# Editing an antibody Fv against a putative Se/S carrier protein

A lysine projects from a helix at the centre of this site, and the starting antibody meets it with backbone hydrogen bonds and a salt bridge. It belongs to the target, a putative Se/S carrier protein-like domain-containing protein from Fusobacteriaceae. All structures and binding effects here are predicted by a model, and none is an experimental result.

Target sequence: MRSETFCLIAADSTHQIMKLEKLILENNIKVRIIPVPKEVTANCGLSIKFDVSDLKKIKSLIQNDNKKDDFDFCLYNVEKSRLKKQITKI

Starting Fv: VH: QVQLVQSGAEVKKPGSSVKVSCKASGYTFTNYDIHWVRQAPGQGLEWIGVIYTKYGLAAYNQKFKGRATITADKSTSTAYMELSSLRSEDTAVYYCARAPANDDDPDDYFDVWGQGTLVTVSS VL: QIQLTQSPSSLSASVGDRVTITCSASSSINYIYWYQQKPGKAPKAWIYKTSNLDSGVPSRFSGSGSGTDYTLTISSLQPEDFATYYCQQSHTSPITFGGGTKVEIK

The predicted pose of the binder on its target:
Amino acid sequence: MRSETFCLIAADSTHQIMKLEKLILENNIKVRIIPVPKEVTANCGLSIKFDVSDLKKIKSLIQNDNKKDDFDFCLYNVEKSRLKKQITKI
Amino acid sequence: QVQLVQSGAEVKKPGSSVKVSCKASGYTFTNYDIHWVRQAPGQGLEWIGVIYTKYGLAAYNQKFKGRATITADKSTSTAYMELSSLRSEDTAVYYCARAPANDDDPDDYFDVWGQGTLVTVSS
Amino acid sequence: QIQLTQSPSSLSASVGDRVTITCSASSSINYIYWYQQKPGKAPKAWIYKTSNLDSGVPSRFSGSGSGTDYTLTISSLQPEDFATYYCQQSHTSPITFGGGTKVEIK
Repeated sequence: MRSETFCLIAADSTHQIMKLEKLILENNIKVRIIPVPKEVTANCGLSIKFDVSDLKKIKSLIQNDNKKDDFDFCLYNVEKSRLKKQITKI
Repeated sequence: QVQLVQSGAEVKKPGSSVKVSCKASGYTFTNYDIHWVRQAPGQGLEWIGVIYTKYGLAAYNQKFKGRATITADKSTSTAYMELSSLRSEDTAVYYCARAPANDDDPDDYFDVWGQGTLVTVSS
Repeated sequence: QIQLTQSPSSLSASVGDRVTITCSASSSINYIYWYQQKPGKAPKAWIYKTSNLDSGVPSRFSGSGSGTDYTLTISSLQPEDFATYYCQQSHTSPITFGGGTKVEIK
């Protein structure tokens, strides 16, 4: 099994994650909703999985959207393989 | 006095690897991302990938994923691009180029380019 | 991914001629970027965000367009404008370039 690298967006509000997913999709960026990893938070929740090649566009969308709403989105890089899983905050 | 200075030309055999360096000077390294672009003889420009220097994360053109590795060393203000499993069609001039790393503008515009590194792959 | 088609692939023109280079995107983009490259040299930043001239670019150059259709125009061609011009997009990853337009001076 090959290693996999991807990025995540997490927030405390499932509503805000779903709203951000809609904005990202409207800007023609392919993303997926996945459960938030336990390493990020002990709470159950949703996160947005995206490819690192979209990082700059997604950060721009978050920054422009957050000017209206004062919500905290946290971004992470995930590296996983058969032997390990490493999650690093961006 | 902003400049990107690349390592010298290389001649490689098929199946080997090459690592090209790009040393930045005259500006704050983490304010710009470093992209890699190649140009085969007589051909156009092809984007390989980028290192987001502030975060140490790389993104790749899918065509090169699995063969290209892009890294940076903040302490020396130097970016690197390694291409493995070389083939004759990888013969090209390899450029590094910088683009502003700001959150307000998602676009990449290459305002400064390195001088290029010729990589020749022949048997 | 977004393909950029430049036209013409090459042209010859006289000093003083008006030259227009087109760049067509396979789907709508927000901005186009242009680079000038002379033989044996790295590309140089030329026009950013469709219409803004980079530092030191002569005012005879202009850029325009929107959506899928973009142009670079040289109002009065000069001998130093001999070069290949490339358009570039970064609206969608991967970043792509046009095939280039070689401008030759008669």

Numbering is sequential along each chain. Binder residues are marked heavy or light, and unmarked residues, such as that lysine, Lys56, are the target's. Each round edits the template, the best design so far.

## Round 1: heavy tyrosine 55 to aspartate, leucine 57 to threonine, alanine 59 to leucine, proline 106 to tryptophan

What follows from editing CDR-H2 and CDR-H3 together? Predicted binding is far weaker, and no reliable complex emerges. In the template, the three CDR-H2 residues cover Val52, Ser53, Lys59, Asn77 and Ile90, while heavy Pro106 rests against Lys57 and Ser60. Disrupted packing is plausible, but no single edit can be blamed.

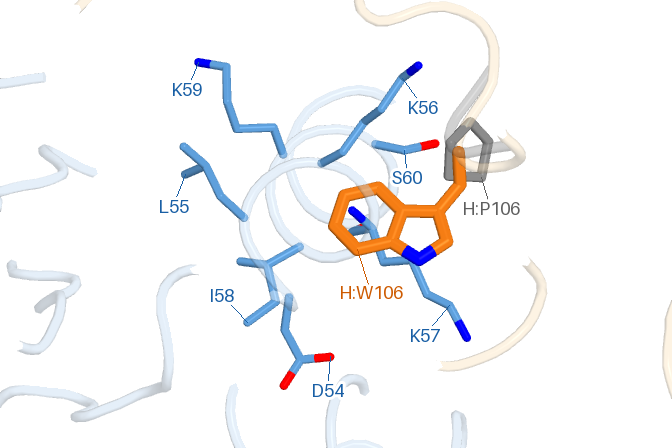
Heavy proline 106 to tryptophan is overlaid on the template pose near Lys57 and Ser60, with the old side chain gray, the new orange and the target blue. In every panel, a dashed line is a polar contact in that particular model; the text counts only contacts that most of the models share.

## Round 2: heavy alanine 58 to leucine

Does size matter at this CDR-H2 position? Predicted affinity falls sharply. Heavy Ala58 only grazes Val52, and the variant cannot be placed with confidence. The contacts do not explain the loss.

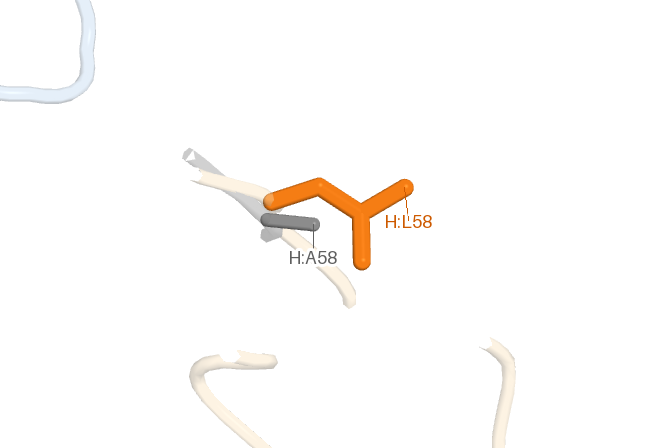
Heavy alanine 58 to leucine is shown with no target residue close enough to draw.

## Round 3: heavy proline 100 to aspartate

What does another acid do in CDR-H3? Predicted binding is about the same. Either residue hydrogen-bonds to Lys56 through its backbone, which may explain the tolerance. Heavy Asp103 gains a backbone bond to Ser60, while heavy Lys65 loses its salt bridge with Asp51.

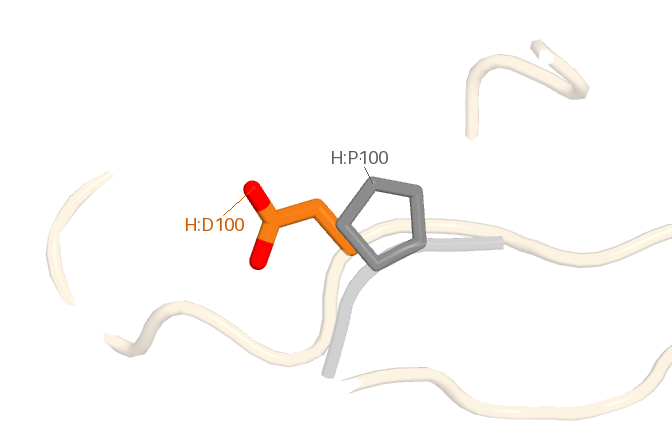
Heavy proline 100 to aspartate is shown with no target residue in drawing range.

## Round 4: heavy tyrosine 55 to glutamine, leucine 57 to glutamate, aspartate 105 to leucine; light serine 93 to arginine

How does a more polar CDR-H2 fare alongside two peripheral edits? It underperforms badly in silico, with no dependable pose. Heavy Asp105 and light Ser93 have little contact to lose, so the likelier cost is removing the ring and aliphatic chain that cover Ile90.

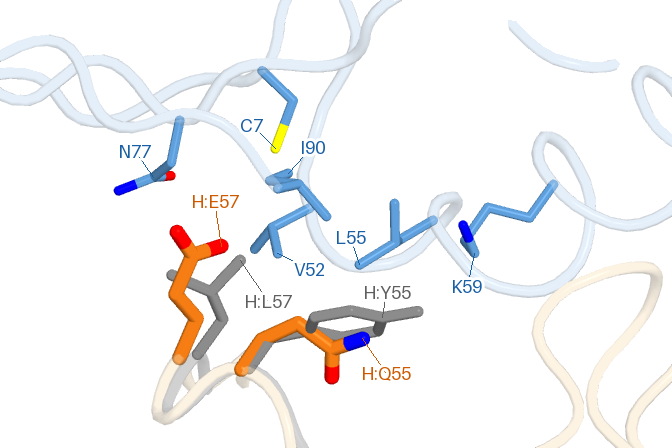
Heavy tyrosine 55 to glutamine and leucine 57 to glutamate are overlaid on the template pose near Val52, Lys59 and Ile90.

## Round 5: heavy proline 100 to asparagine, aspartate 105 to threonine; light serines 90 and 93 to glycine

What comes of pairing CDR-L3 glycines with CDR-H3 edits? The variant is expected to be a weaker binder. The edited heavy positions keep their contacts, and light Gly90 and Gly93 add backbone bonds to Lys57 and Asp54. However, light His91 loses its bond to Lys57, and heavy Lys65 its salt bridge. Greater loop flexibility may also offset the gains.

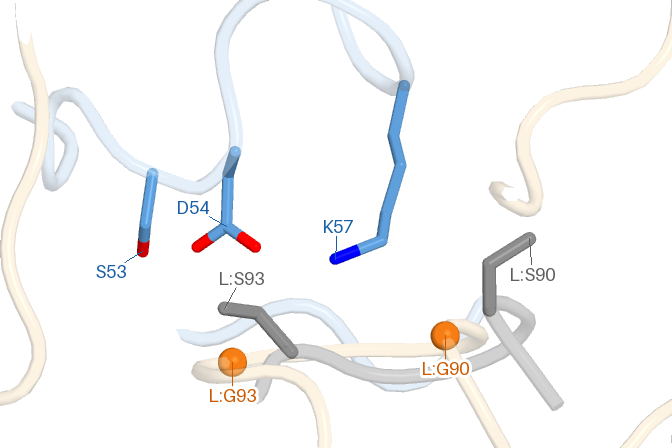
Light serines 90 and 93 to glycine appear with Ser53, Asp54 and Lys57.

## Round 6: heavy tyrosine 52 to tryptophan

How does a larger ring suit CDR-H2? Predicted affinity falls steeply. Heavy Tyr52 lies against Val52 and Leu55, whereas the tryptophan variant finds no convincing placement. Space here is probably limited.

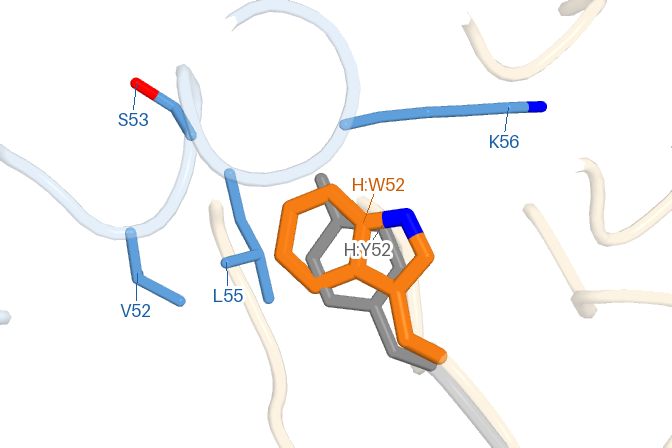
Heavy tyrosine 52 to tryptophan is overlaid on the template pose beside Val52 and Leu55.

## Round 7: heavy aspartate 103 to threonine

What does one less acid do in CDR-H3? Predicted binding is stronger, and this becomes the template. The aspartate simply leans on Lys59. Threonine keeps that contact, adds packing and a backbone bond at Ser60, and hydrogen-bonds to Gln63, suggesting that a compact, neutral side chain fits the helix better.

Elsewhere, heavy Tyr52 gains bonds to the target backbone, and heavy Asp107 trades its Lys56 bond for a salt bridge with Lys57. Heavy Tyr55 and light His91 lose their hydrogen bonds.

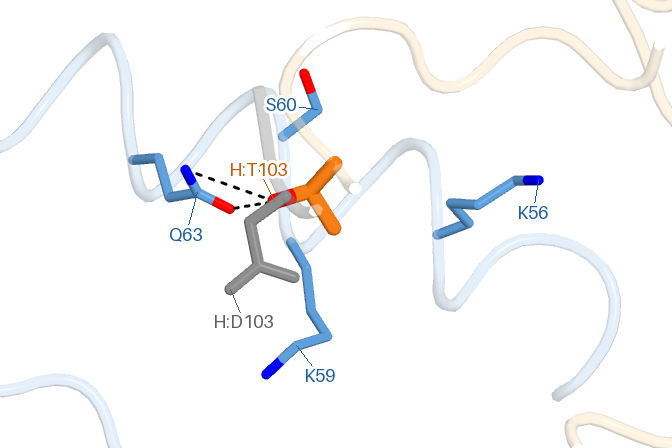
Heavy aspartate 103 to threonine appears with Lys59, Ser60 and Gln63.

## Round 8: heavy proline 100 to aspartate, threonine 103 to valine; light asparagine 30 to lysine, histidine 91 to glutamine

What if CDR-H3, CDR-L1 and CDR-L3 change together? Predicted affinity rises, and all four edits enter the template. Heavy Val103 keeps the packing and Ser60 bond but gives up Gln63, so the hydroxyl seems dispensable. Heavy Asp100 retains the backbone bond to Lys56, and heavy Asp107 regains its own. The edited light residues make little or no contact, and credit cannot be assigned individually.

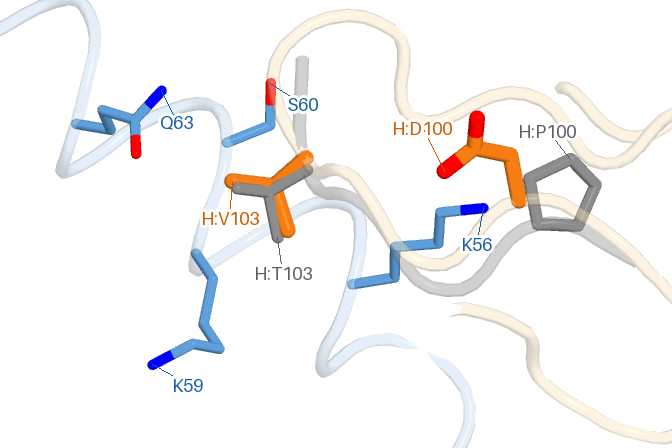
Heavy threonine 103 to valine and proline 100 to aspartate appear with Lys56, Lys59 and Ser60.

## Round 9: heavy asparagine 102 to isoleucine, valine 103 to leucine; light serine 90 to threonine

How does a more hydrophobic CDR-H3 fare with a CDR-L3 edit? It is far inferior by the score. The pose shifts, and no edited residue holds a steady contact. Heavy position 103 leaves Lys59 and Ser60, and light position 90 loses the template's backbone bond to Lys57. The added bulk may not fit.

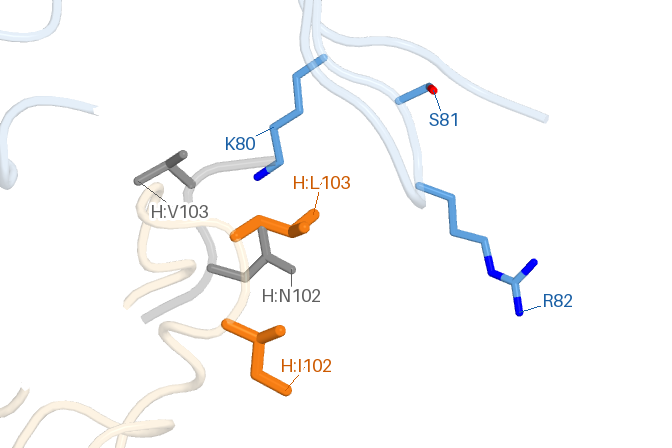
Heavy valine 103 to leucine and asparagine 102 to isoleucine appear near Lys80, Ser81 and Arg82, with the template overlaid on the new pose.

## Round 10: heavy aspartate 33 to serine, tyrosine 55 to tryptophan, aspartate 104 to asparagine; light serine 90 to threonine

What follows from fewer acids and a larger CDR-H2 ring? Predicted binding is much weaker, and the pose is uncertain. The edits put at risk heavy Tyr55's packing against Leu55, Lys59 and Ile90, heavy Asp104's bond to Gln63, and light Ser90's bond to Lys57. Their effects cannot be separated.

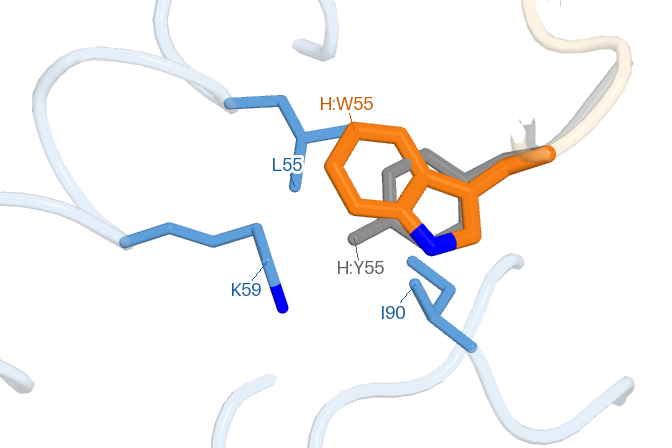
Heavy tyrosine 55 to tryptophan is overlaid on the template pose near Leu55, Lys59 and Ile90.

## Round 11: heavy aspartate 104 to isoleucine, aspartate 107 to serine; light isoleucine 32 to methionine

What if two CDR-H3 acids turn neutral alongside a CDR-L1 edit? The variant underperforms markedly in silico. Heavy Ile104 loses the Gln63 bond, and heavy Ser107 loses both the Lys56 bond and the Lys57 salt bridge. Light position 32 has no stable contact either way. Removing negative charge beside these lysines is a plausible cause.

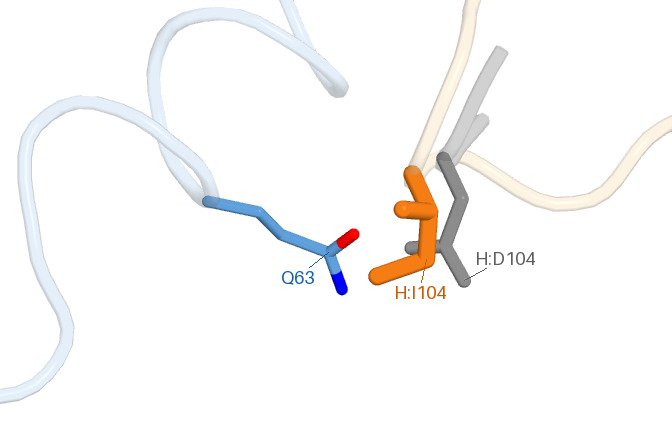
Heavy aspartate 104 to isoleucine appears with Gln63.

## Round 12: heavy proline 106 to aspartate, aspartate 108 to tryptophan; light serine 90 to glutamine, threonine 92 to tyrosine

How do a relocated acid and larger residues suit CDR-H3 and CDR-L3? The variant is expected to be a far weaker binder, with no trustworthy pose. It gives up heavy Pro106, which nestles against Lys56, Lys57 and Ser60, and heavy Asp108, which pairs with Lys56. Tryptophan cannot replace that salt bridge, though the light edits near Lys57 may also contribute.

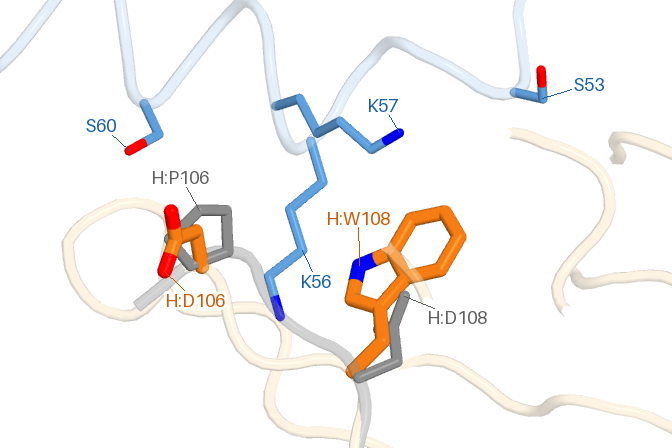
Heavy proline 106 to aspartate and aspartate 108 to tryptophan appear with Lys56, Lys57 and Ser60.

## Round 13: heavy alanine 58 to leucine, aspartate 104 to lysine; light serine 90 to aspartate

What happens when round 2's edit joins charge changes in CDR-H3 and CDR-L3? The combination outperforms the template in silico and replaces it. Heavy Lys104 exchanges the Gln63 bond for backbone bonds to Ser60 and Asn64. Light Asp90 keeps the backbone bond to Lys57, whose charge it may complement, and light Gln91 now bonds there too. Heavy Asp33 gains a salt bridge with Lys56, although heavy Tyr52 loses its hydrogen bonds and Leu55 packing.

Heavy Leu58 only brushes Val52, leaving unexplained why it is tolerated here but not in round 2.

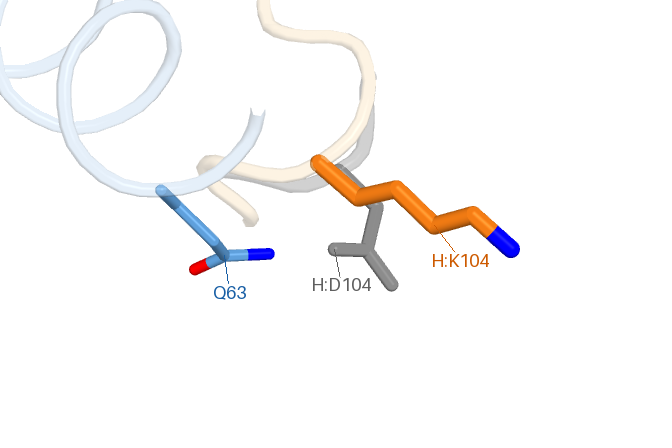
Heavy aspartate 104 to lysine appears with Gln63.

## Round 14: heavy tyrosine 55 to isoleucine, leucine 57 to asparagine, aspartate 100 to valine

What does redistributing hydrophobic residues across CDR-H2 and CDR-H3 do? Predicted affinity falls a long way, and no credible complex forms. Asparagine is probably a poor substitute for leucine against Val52 and Ile90, and isoleucine lacks tyrosine's reach. Losing an acid near Lys56 may add to the cost.

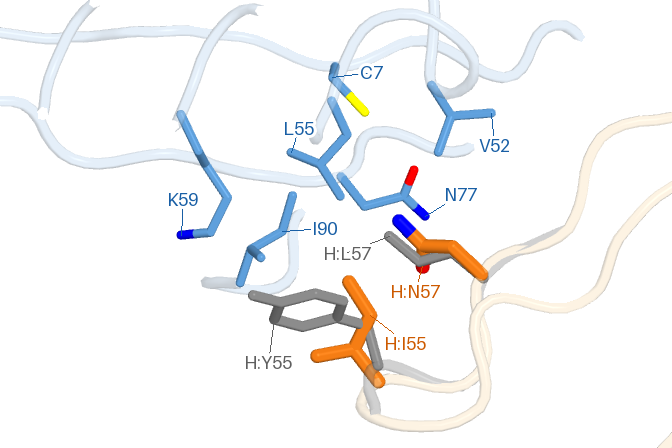
Heavy leucine 57 to asparagine and tyrosine 55 to isoleucine are overlaid on the template pose near Val52, Leu55 and Ile90.

## Round 15: heavy valine 103 to histidine

How does a ring suit this CDR-H3 position? It is inferior by the score. Histidine keeps valine's packing against Lys56 and Lys59 and its backbone bond to Ser60, and other residues even gain contacts. The contacts therefore leave the decline unexplained.

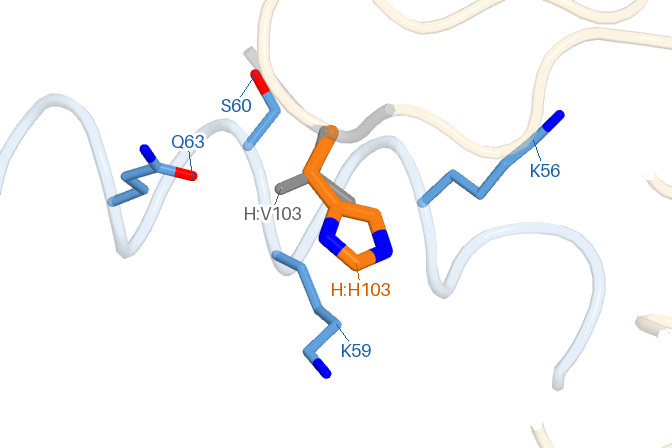
Heavy valine 103 to histidine appears with Lys56, Lys59 and Ser60.

## Round 16: heavy tyrosine 52 to histidine, valine 103 to threonine, aspartate 108 to tryptophan; light aspartate 90 to glutamine

What results from editing contact residues in three loops? Predicted binding is far weaker, with no reliable placement. Threonine serves well in round 7, so suspicion falls on the lost acids beside Lys56 and Lys57, or the smaller ring against Val52.

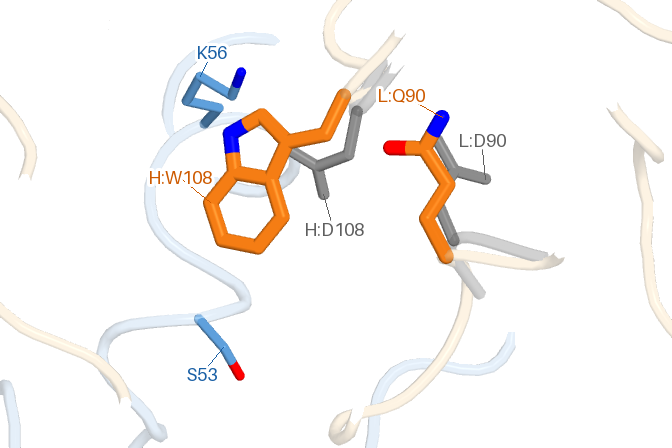
Heavy aspartate 108 to tryptophan and light aspartate 90 to glutamine are overlaid on the template pose near Ser53 and Lys56.

## The edits carried forward

The best design comes from round 13 and also carries round 8's edits. It is expected to be a far stronger binder than the starting Fv, and its interface is modelled with confidence.

Final Fv: VH: QVQLVQSGAEVKKPGSSVKVSCKASGYTFTNYDIHWVRQAPGQGLEWIGVIYTKYGLLAYNQKFKGRATITADKSTSTAYMELSSLRSEDTAVYYCARADANVKDPDDYFDVWGQGTLVTVSS VL: QIQLTQSPSSLSASVGDRVTITCSASSSIKYIYWYQQKPGKAPKAWIYKTSNLDSGVPSRFSGSGSGTDYTLTISSLQPEDFATYYCQQDQTSPITFGGGTKVEIK

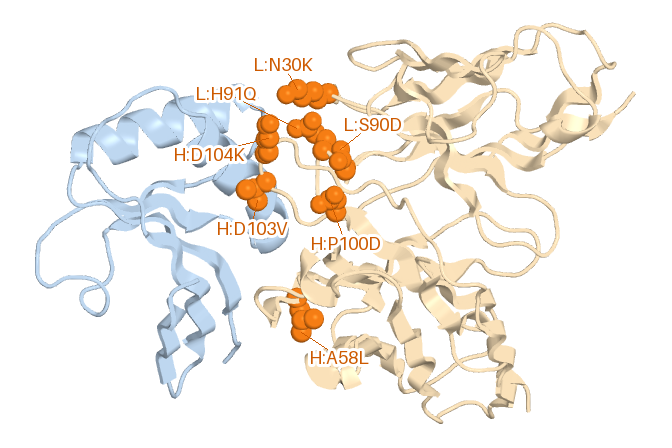
The final complex shows the target in pale blue and the binder in pale orange, with side chains that differ from the start as orange spheres.

## What this target wants

The predictions favor acids and backbone hydrogen bonds around the helix lysines. Heavy Asp33 and Asp108 form salt bridges with Lys56, heavy Asp100 and Asp107 hold it through their backbones, and light Asp90 and Gln91 do likewise for Lys57. Toward Ser60, acids appear unnecessary: compact threonine or valine suits heavy position 103, beside heavy Lys104 and Pro106. Heavy Tyr52, Tyr55 and Leu57 supply aromatic and aliphatic cover for Val52, Leu55 and Ile90.

Single edits argue against tryptophan at heavy position 52 and histidine at heavy position 103. Combined edits suggest, less directly, avoiding polar replacements for heavy Leu57, any of the tested substitutes for heavy Tyr55 or Pro106, and loss of the acids at heavy positions 107 and 108.